Student: The target is Mini-ribonuclease 3 from Paenibacillus: MNPPEHNDMHGWFPFAPSKPAEQLPPLALAYMGDAIHEVAVRQYLISGKNLRPNHLHRLSTGFVSAGAQARMLQHLEPLLTETEANVIRQGRNAKSGTVPKNASVIDYRYATAWECLLGYLYYKGEQARIEELITQGIQHLEQKS

The starting minibinder is: DDRMDFLIALYEARMMARVYGDSPEGRDVRRVIRESERKVYSGELSYREGKNALMKVLNKYAQ

Modelled complex:
Amino acid sequence: MNPPEHNDMHGWFPFAPSKPAEQLPPLALAYMGDAIHEVAVRQYLISGKNLRPNHLHRLSTGFVSAGAQARMLQHLEPLLTETEANVIRQGRNAKSGTVPKNASVIDYRYATAWECLLGYLYYKGEQARIEELITQGIQHLEQKS
Amino acid sequence: DDRMDFLIALYEARMMARVYGDSPEGRDVRRVIRESERKVYSGELSYREGKNALMKVLNKYAQ
């Protein structure tokens, strides 16, 4: 009996999703996770010393691209719980209607799955887990650069 | 449900715009996103009509 009230905060704002996170379509979760990933990357970049717009832009592309998100997820997969791995599988297997001509299909599906997981964790109120995964993913990308 | 379908189409369009970047294709996709959101939230278009506009541009630049 956990009603969507104060104890079941739905992220940063008091707007409950129309369905429990487990019942939302994976692409609807990815819709939300896209925004969460963007906020995390921007907050990380602004924590740096060089805040010139061209520098921030160059760094941003290395963290928000489908390839970058795919590499983050591949690194993080061994650390996921069974529930999180199930969410990833659902996101990877979601039938996307369109894949851009210039995109790797594999990277695109992995990026979608990563964003699906972020949206899921967001609606479950798992902010500490989001921070943990994003921090490790960003650190991985920085070590590869 | 038509609202959820619209939001999913928005997500796919935003992903496509990101891939195309500052290209003419990316600008075209972003234009359709802005117009579809504005018209749906103003009531000028239904959710289904907004989704259809998004799907049209997605199909234009898809594999």

Tutor: Every structure and binding change we discuss is computed, not measured.

Student: Binder M15, in helix 1, rests against target Y108. With M15R, would the complex be more or less stable?

Tutor: More stable, the prediction says. Arginine keeps that contact and adds hydrogen bonds to the backbone of Y108 and to target T112. Its long stem probably stands in for methionine while its tip reaches polar partners. This becomes the working design.

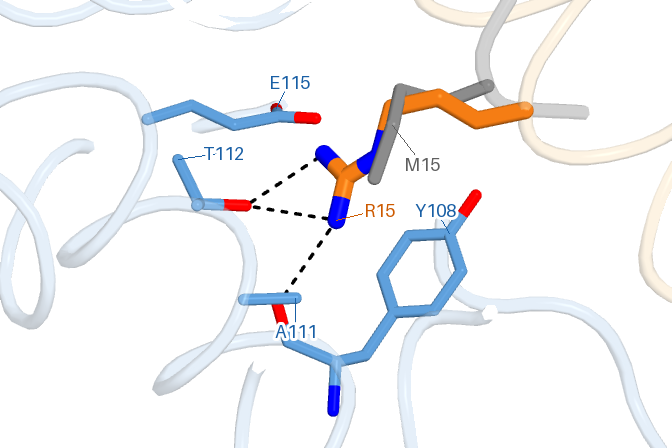
M15R beside target Y108, T112 and E115, with the old side chain gray, the new one orange and target residues blue. Only one of the repeated predictions is pictured each time, with dashes for its possible hydrogen bonds; only those that persist from model to model count as bonds in the text.

Student: Binder A62, in the tail after helix 3, touches target T98. Is A62M bad news for binding?

Tutor: Yes, predicted binding suffers. Methionine reaches target G97 as well as T98, but the extra bulk may sit awkwardly against this loop. Alanine stays.

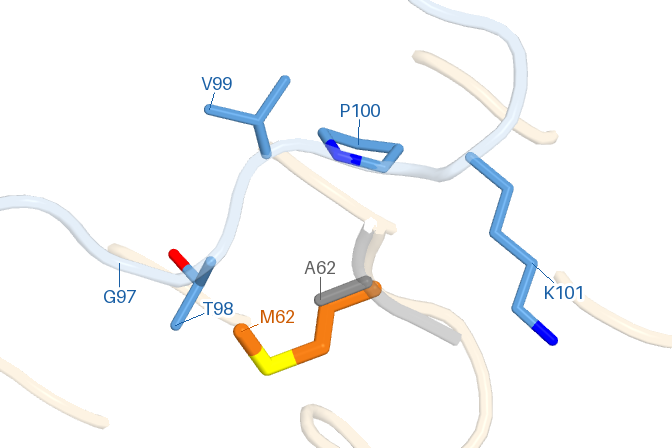
A62M near target G97, T98 and V99.

Student: Binder Y20, in helix 1, lies against target P100 and hydrogen-bonds to the backbone of target K101. Which binds more strongly, Y20F or the working design?

Tutor: Neither; they look equivalent in the prediction. Phenylalanine loses the hydrogen bond but still covers P100, so the hydroxyl seems dispensable. The working design keeps tyrosine.

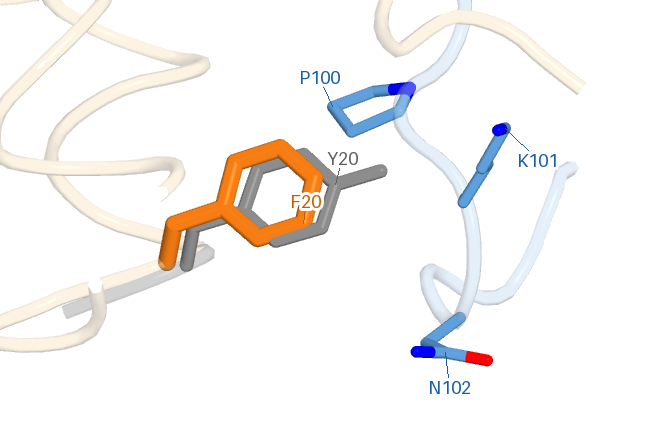
Y20F near target P100, K101 and N102.

Student: Binder K60, in helix 3, only grazes target K101. Would K60E make the complex more or less stable?

Tutor: About equally stable, as modelled. An opposite charge might attract K101, but glutamate hardly reaches it either. The mutation isn't kept.

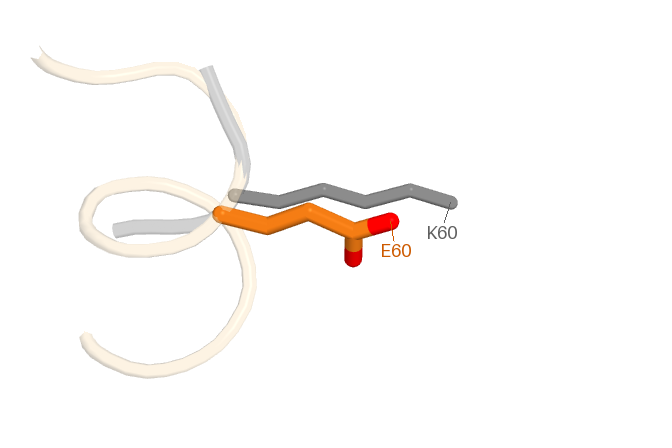
K60E, with no target residue close enough to be drawn.

Student: Binder R15 leans on target Y108 and hydrogen-bonds to its backbone and to target T112. Does R15I spell trouble?

Tutor: Yes, predicted binding drops sharply, and the placement is too uncertain to read contacts from. Isoleucine cannot make arginine's side-chain hydrogen bonds. Neither could the original methionine, so a short, branched shape may be an additional problem.

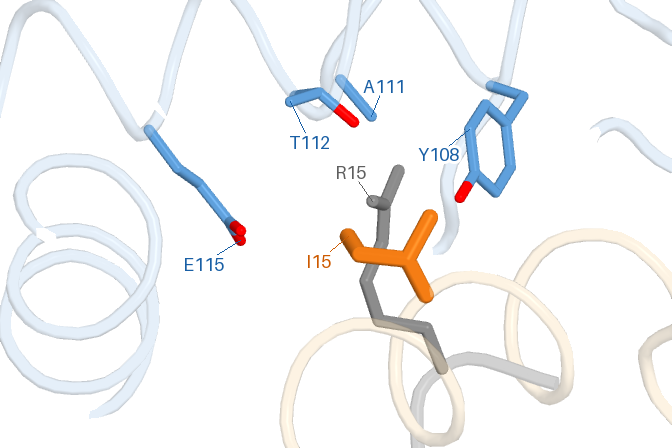
R15I near target Y108, T112 and E115.

Student: Binder Y11, in helix 1, nestles among target A30, Y31, D34 and E115, hydrogen-bonding to E115. How does Y11F rank against the working design?

Tutor: The working design is predicted to bind more strongly. The ring still meets A30, Y31 and D34, but loses E115. Binder R15 gains a salt bridge to E115 while losing its bond to the Y108 backbone. This hydroxyl probably helps organize the polar network, so it stays.

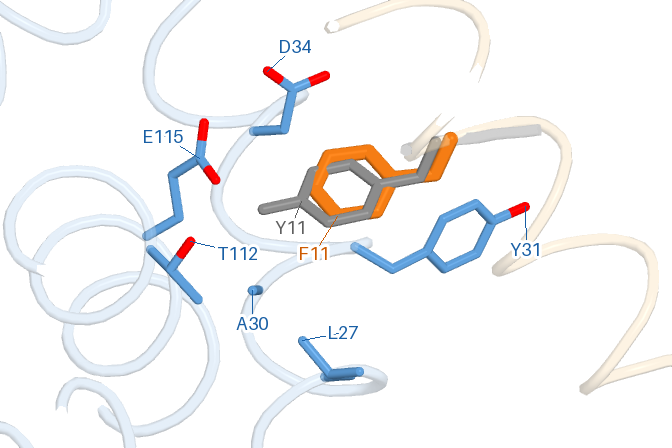
Y11F among target A30, Y31, D34 and E115.

Student: Binder M16, in helix 1, contacts target P100. Would the complex be more or less stable with M16V?

Tutor: Much less stable, by the prediction. Valine still touches P100, but binder Y20 loses target P100 and K101, and binder Q63 no longer nestles against target V99. New contacts elsewhere don't compensate. Methionine's length may help seat this whole target loop.

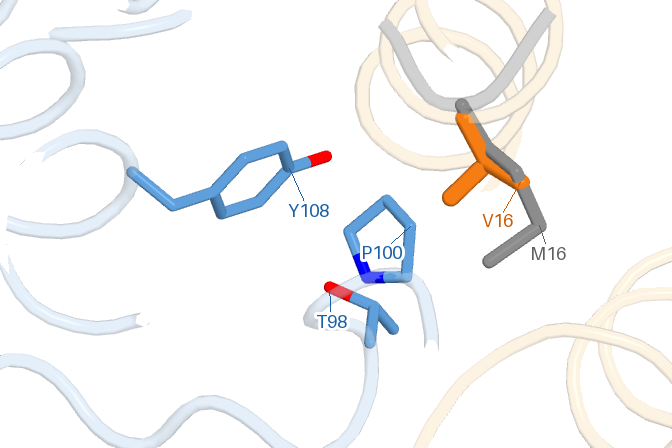
M16V near target T98, P100 and Y108.

Student: Back to binder A62, against target T98. Is A62N bad news?

Tutor: Yes, computed binding weakens, even though asparagine keeps T98 and adds hydrogen bonds to the backbone of target G97 and V99. The contacts don't explain the loss, but together with methionine it suggests that a small residue fits best.

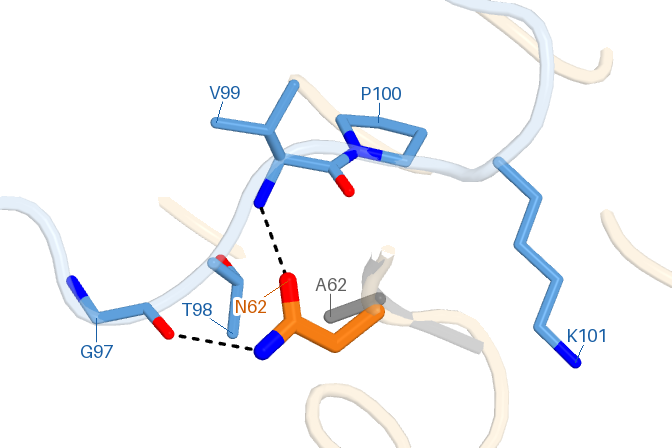
A62N beside target G97, T98 and V99.

Student: Binder M4, early in helix 1, touches target A28. Which binds more strongly, M4L or the working design?

Tutor: They come out level in the prediction. Leucine makes the same contact, so either hydrophobic side chain seems adequate. Methionine remains.

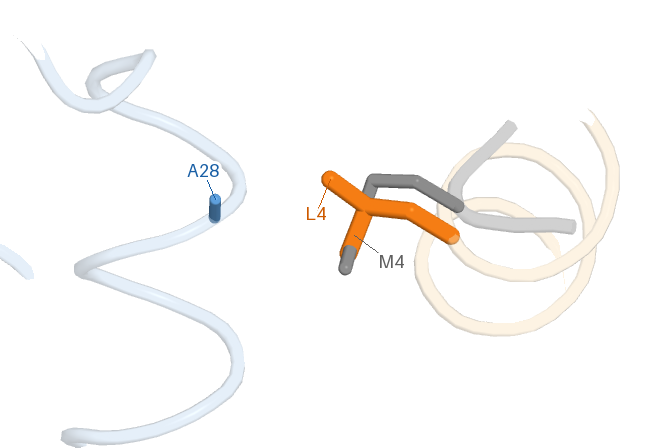
M4L next to target A28.

Student: Binder R18, in helix 1, forms a salt bridge with target D34, while binder Y20 meets target P100 and K101. Would R18F/Y20F make the complex more or less stable?

Tutor: Less stable, as computed. F18 trades the salt bridge for contact with target T61, V64 and S65, and F20 keeps only P100. Since Y20F alone looks neutral, R18F is the likely cause, leaving D34 without its charged partner. Neither is kept.

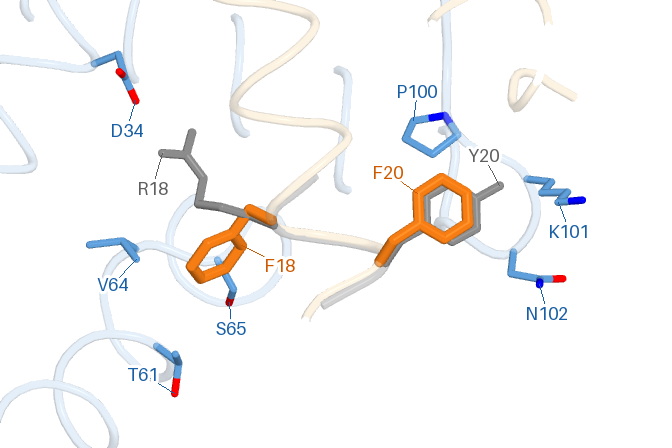
R18F/Y20F with target D34, T61, V64, S65, P100 and K101.

Student: Is R18P, at that same salt bridge with target D34, bad news for binding?

Tutor: Yes, binding is expected to suffer. Proline makes no lasting target contact and may distort the helix. Both replacements forfeit the salt bridge, which supports keeping arginine.

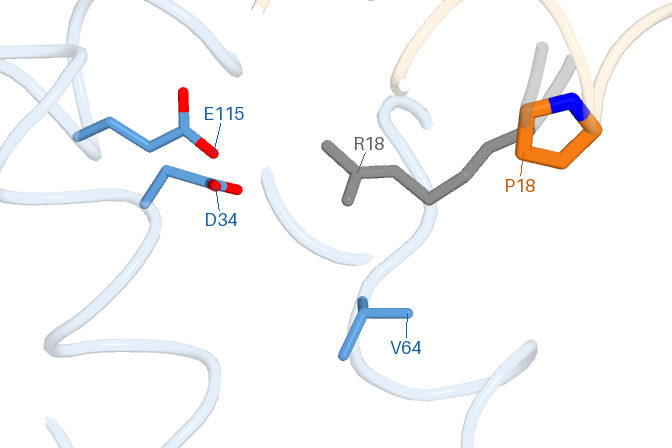
R18P near target D34, V64 and E115.

Student: Binder E12, in helix 1, only brushes target L27, S96, G97, T98 and Y108. Binder M55, in helix 3, has no consistent contact. How does E12L/M55R rank against the working design?

Tutor: The variant appears stronger in the prediction and becomes the working design. L12 settles against target S96 and T98, and R55 hydrogen-bonds to the S96 backbone. Binder R15 also fits against target T112, and binder K60 gains a backbone hydrogen bond with target K101. Holding the loop from both helices may help, but we can't divide the credit between the mutations.

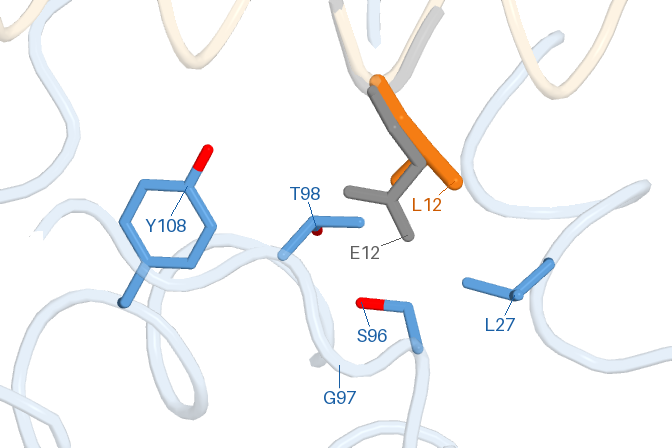
E12L near target L27, S96, T98 and Y108.

Student: Binder L7, in helix 1, rests against target Y31. With L7E, would the complex be more or less stable?

Tutor: About equally stable, as predicted. Glutamate keeps the contact and adds a hydrogen bond to Y31, perhaps just repaying the cost of shielding a charge from water. Leucine stays.

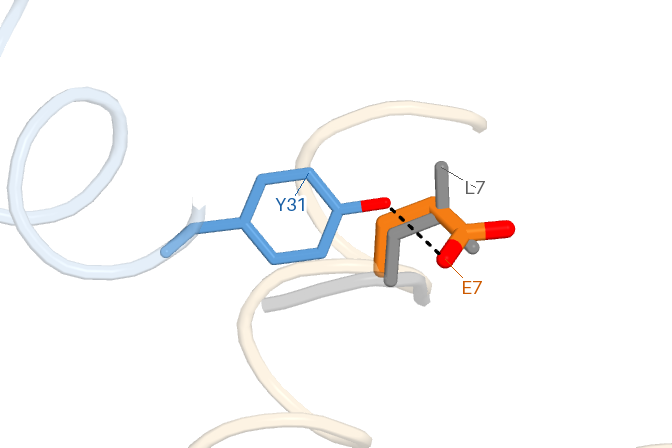
L7E beside target Y31.

Student: Binder L58, in helix 3, sits against target T98. Is L58I bad news?

Tutor: Yes, modelled binding falls. Isoleucine still touches T98, so the contacts offer no explanation. Branching closer to the backbone may suit the helix or the fit less well.

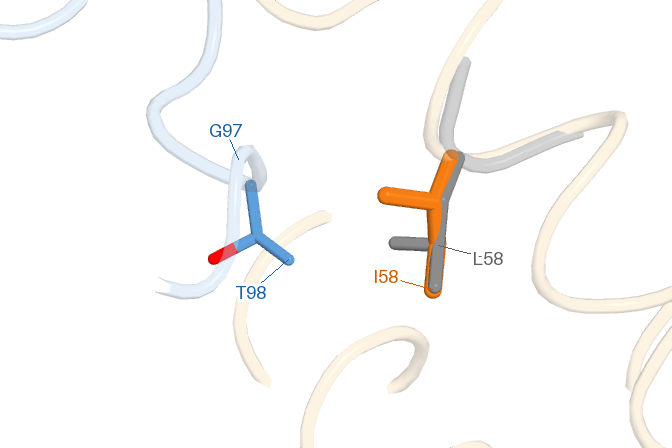
L58I near target G97 and T98.

Student: Binder L7 touches target Y31, and its neighbour I8 touches target L27 and A28. Which binds more strongly, L7M/I8Y or the working design?

Tutor: The working design, by a wide predicted margin. Both new residues keep those partners, but binder L12 loses target T98. The bulky tyrosine might displace helix 1, although neither mutation appears alone, so the cause is uncertain.

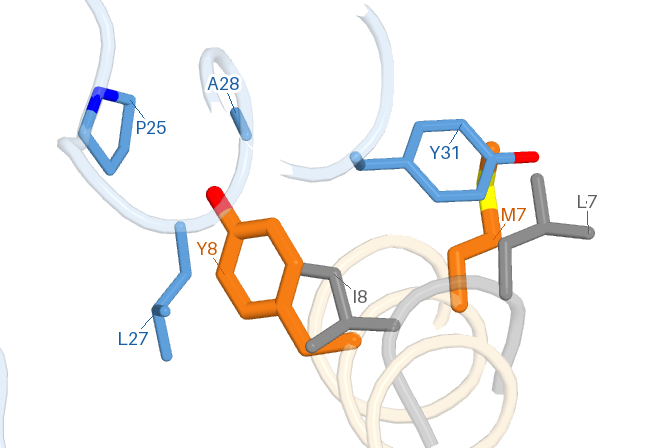
L7M/I8Y near target L27, A28 and Y31.

Student: With binder L7 against target Y31 and binder R55 bonded to the target S96 backbone, would L7W/R55Q make the complex more or less stable?

Tutor: Less stable, in the prediction. Tryptophan still meets Y31, but glutamine loses S96 and scarcely reaches target T98. Binder L12 also loses T98, and binder K60 loses its bond to target K101. A looser hold on the loop is plausible, though either mutation could be responsible. Neither is carried forward.

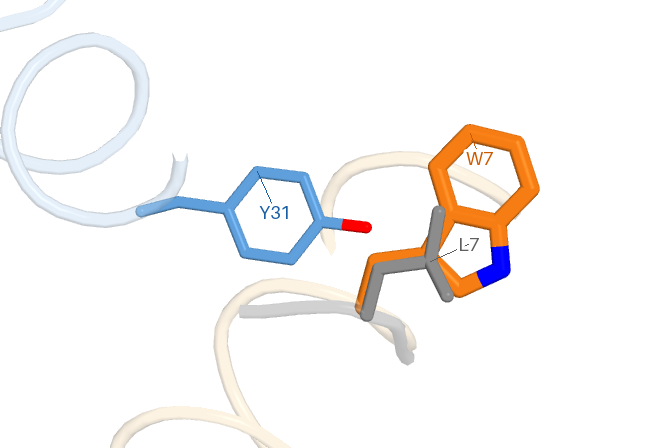
L7W beside target Y31.

Student: Binder V19, in helix 1, touches target P100 and Y108. Is V19E bad news for binding?

Tutor: No, good news: predicted binding rises. Glutamate keeps both contacts, reaches target A66 and hydrogen-bonds to its backbone, and makes a backbone hydrogen bond with target N102. Binder R15 gains a salt bridge with target E115, and binder R18 engages target V64, though binder K60 loses its bond to target K101. Glutamate probably suits a site offering both nonpolar surface and backbone partners. It joins the working design.

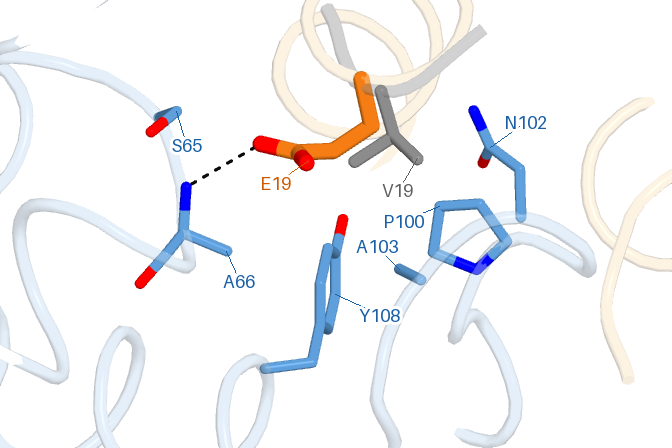
V19E among target A66, P100, N102 and Y108.

Student: Binder M16 now touches target T98 and P100. How does M16L rank against the working design?

Tutor: The working design is predicted to bind far more strongly. Leucine keeps P100 but loses T98, and binder E19 loses its bond to target N102, while binder K60 regains its own to target K101. As with valine, a branched side chain seems unable to match methionine's flexible reach.

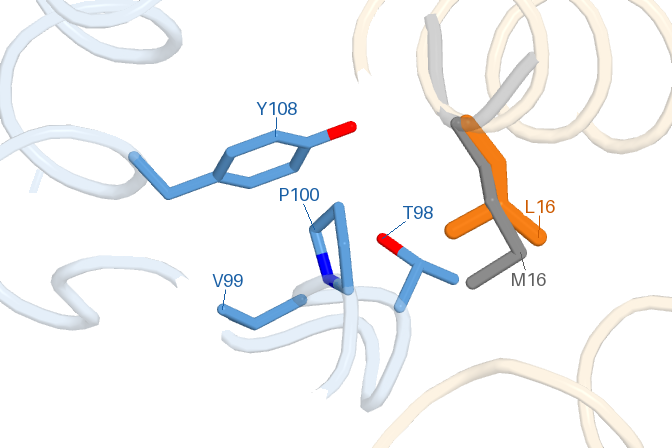
M16L near target T98, V99 and P100.

Student: Which design is best overall, and what does this target want?

Tutor: The best carries E12L/M15R/V19E/M55R, with a confidently modelled interface and far stronger predicted binding than the start: DDRMDFLIALYLARRMAREYGDSPEGRDVRRVIRESERKVYSGELSYREGKNALRKVLNKYAQ

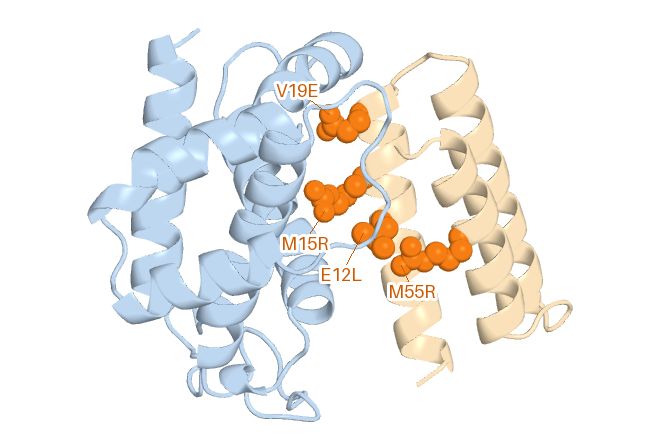
The final complex, with the target pale blue, the binder pale orange and side chains that differ from the start as orange spheres.

Tutor: Against the target's helices, the predictions favor side chains that combine reach with polar tips. Binder Y11 offers its hydroxyl to target E115, binder R15 engages target Y108, T112 and E115, and binder R18 pairs with target D34. Binder E19 links target A66 with the loop at P100 and N102.

Along the target loop from S96 to A103, they favor a close fit: methionine at binder position 16, leucine at 58, alanine at 62, and L12 with R55 as a pair. Binder Y61 and Q63 add backbone hydrogen bonds there, though no candidate probes them.

Binder positions 4, 7, 20 and 60 tolerate the single mutations tried. The predictions argue against isoleucine at 15 or 58, branched replacements at 16, larger residues at 62, and losing the hydroxyl at 11 or the arginine at 18. They also disfavor L7M/I8Y and L7W/R55Q as pairs. An added contact alone doesn't guarantee a predicted gain, so check what happens to its neighbours too.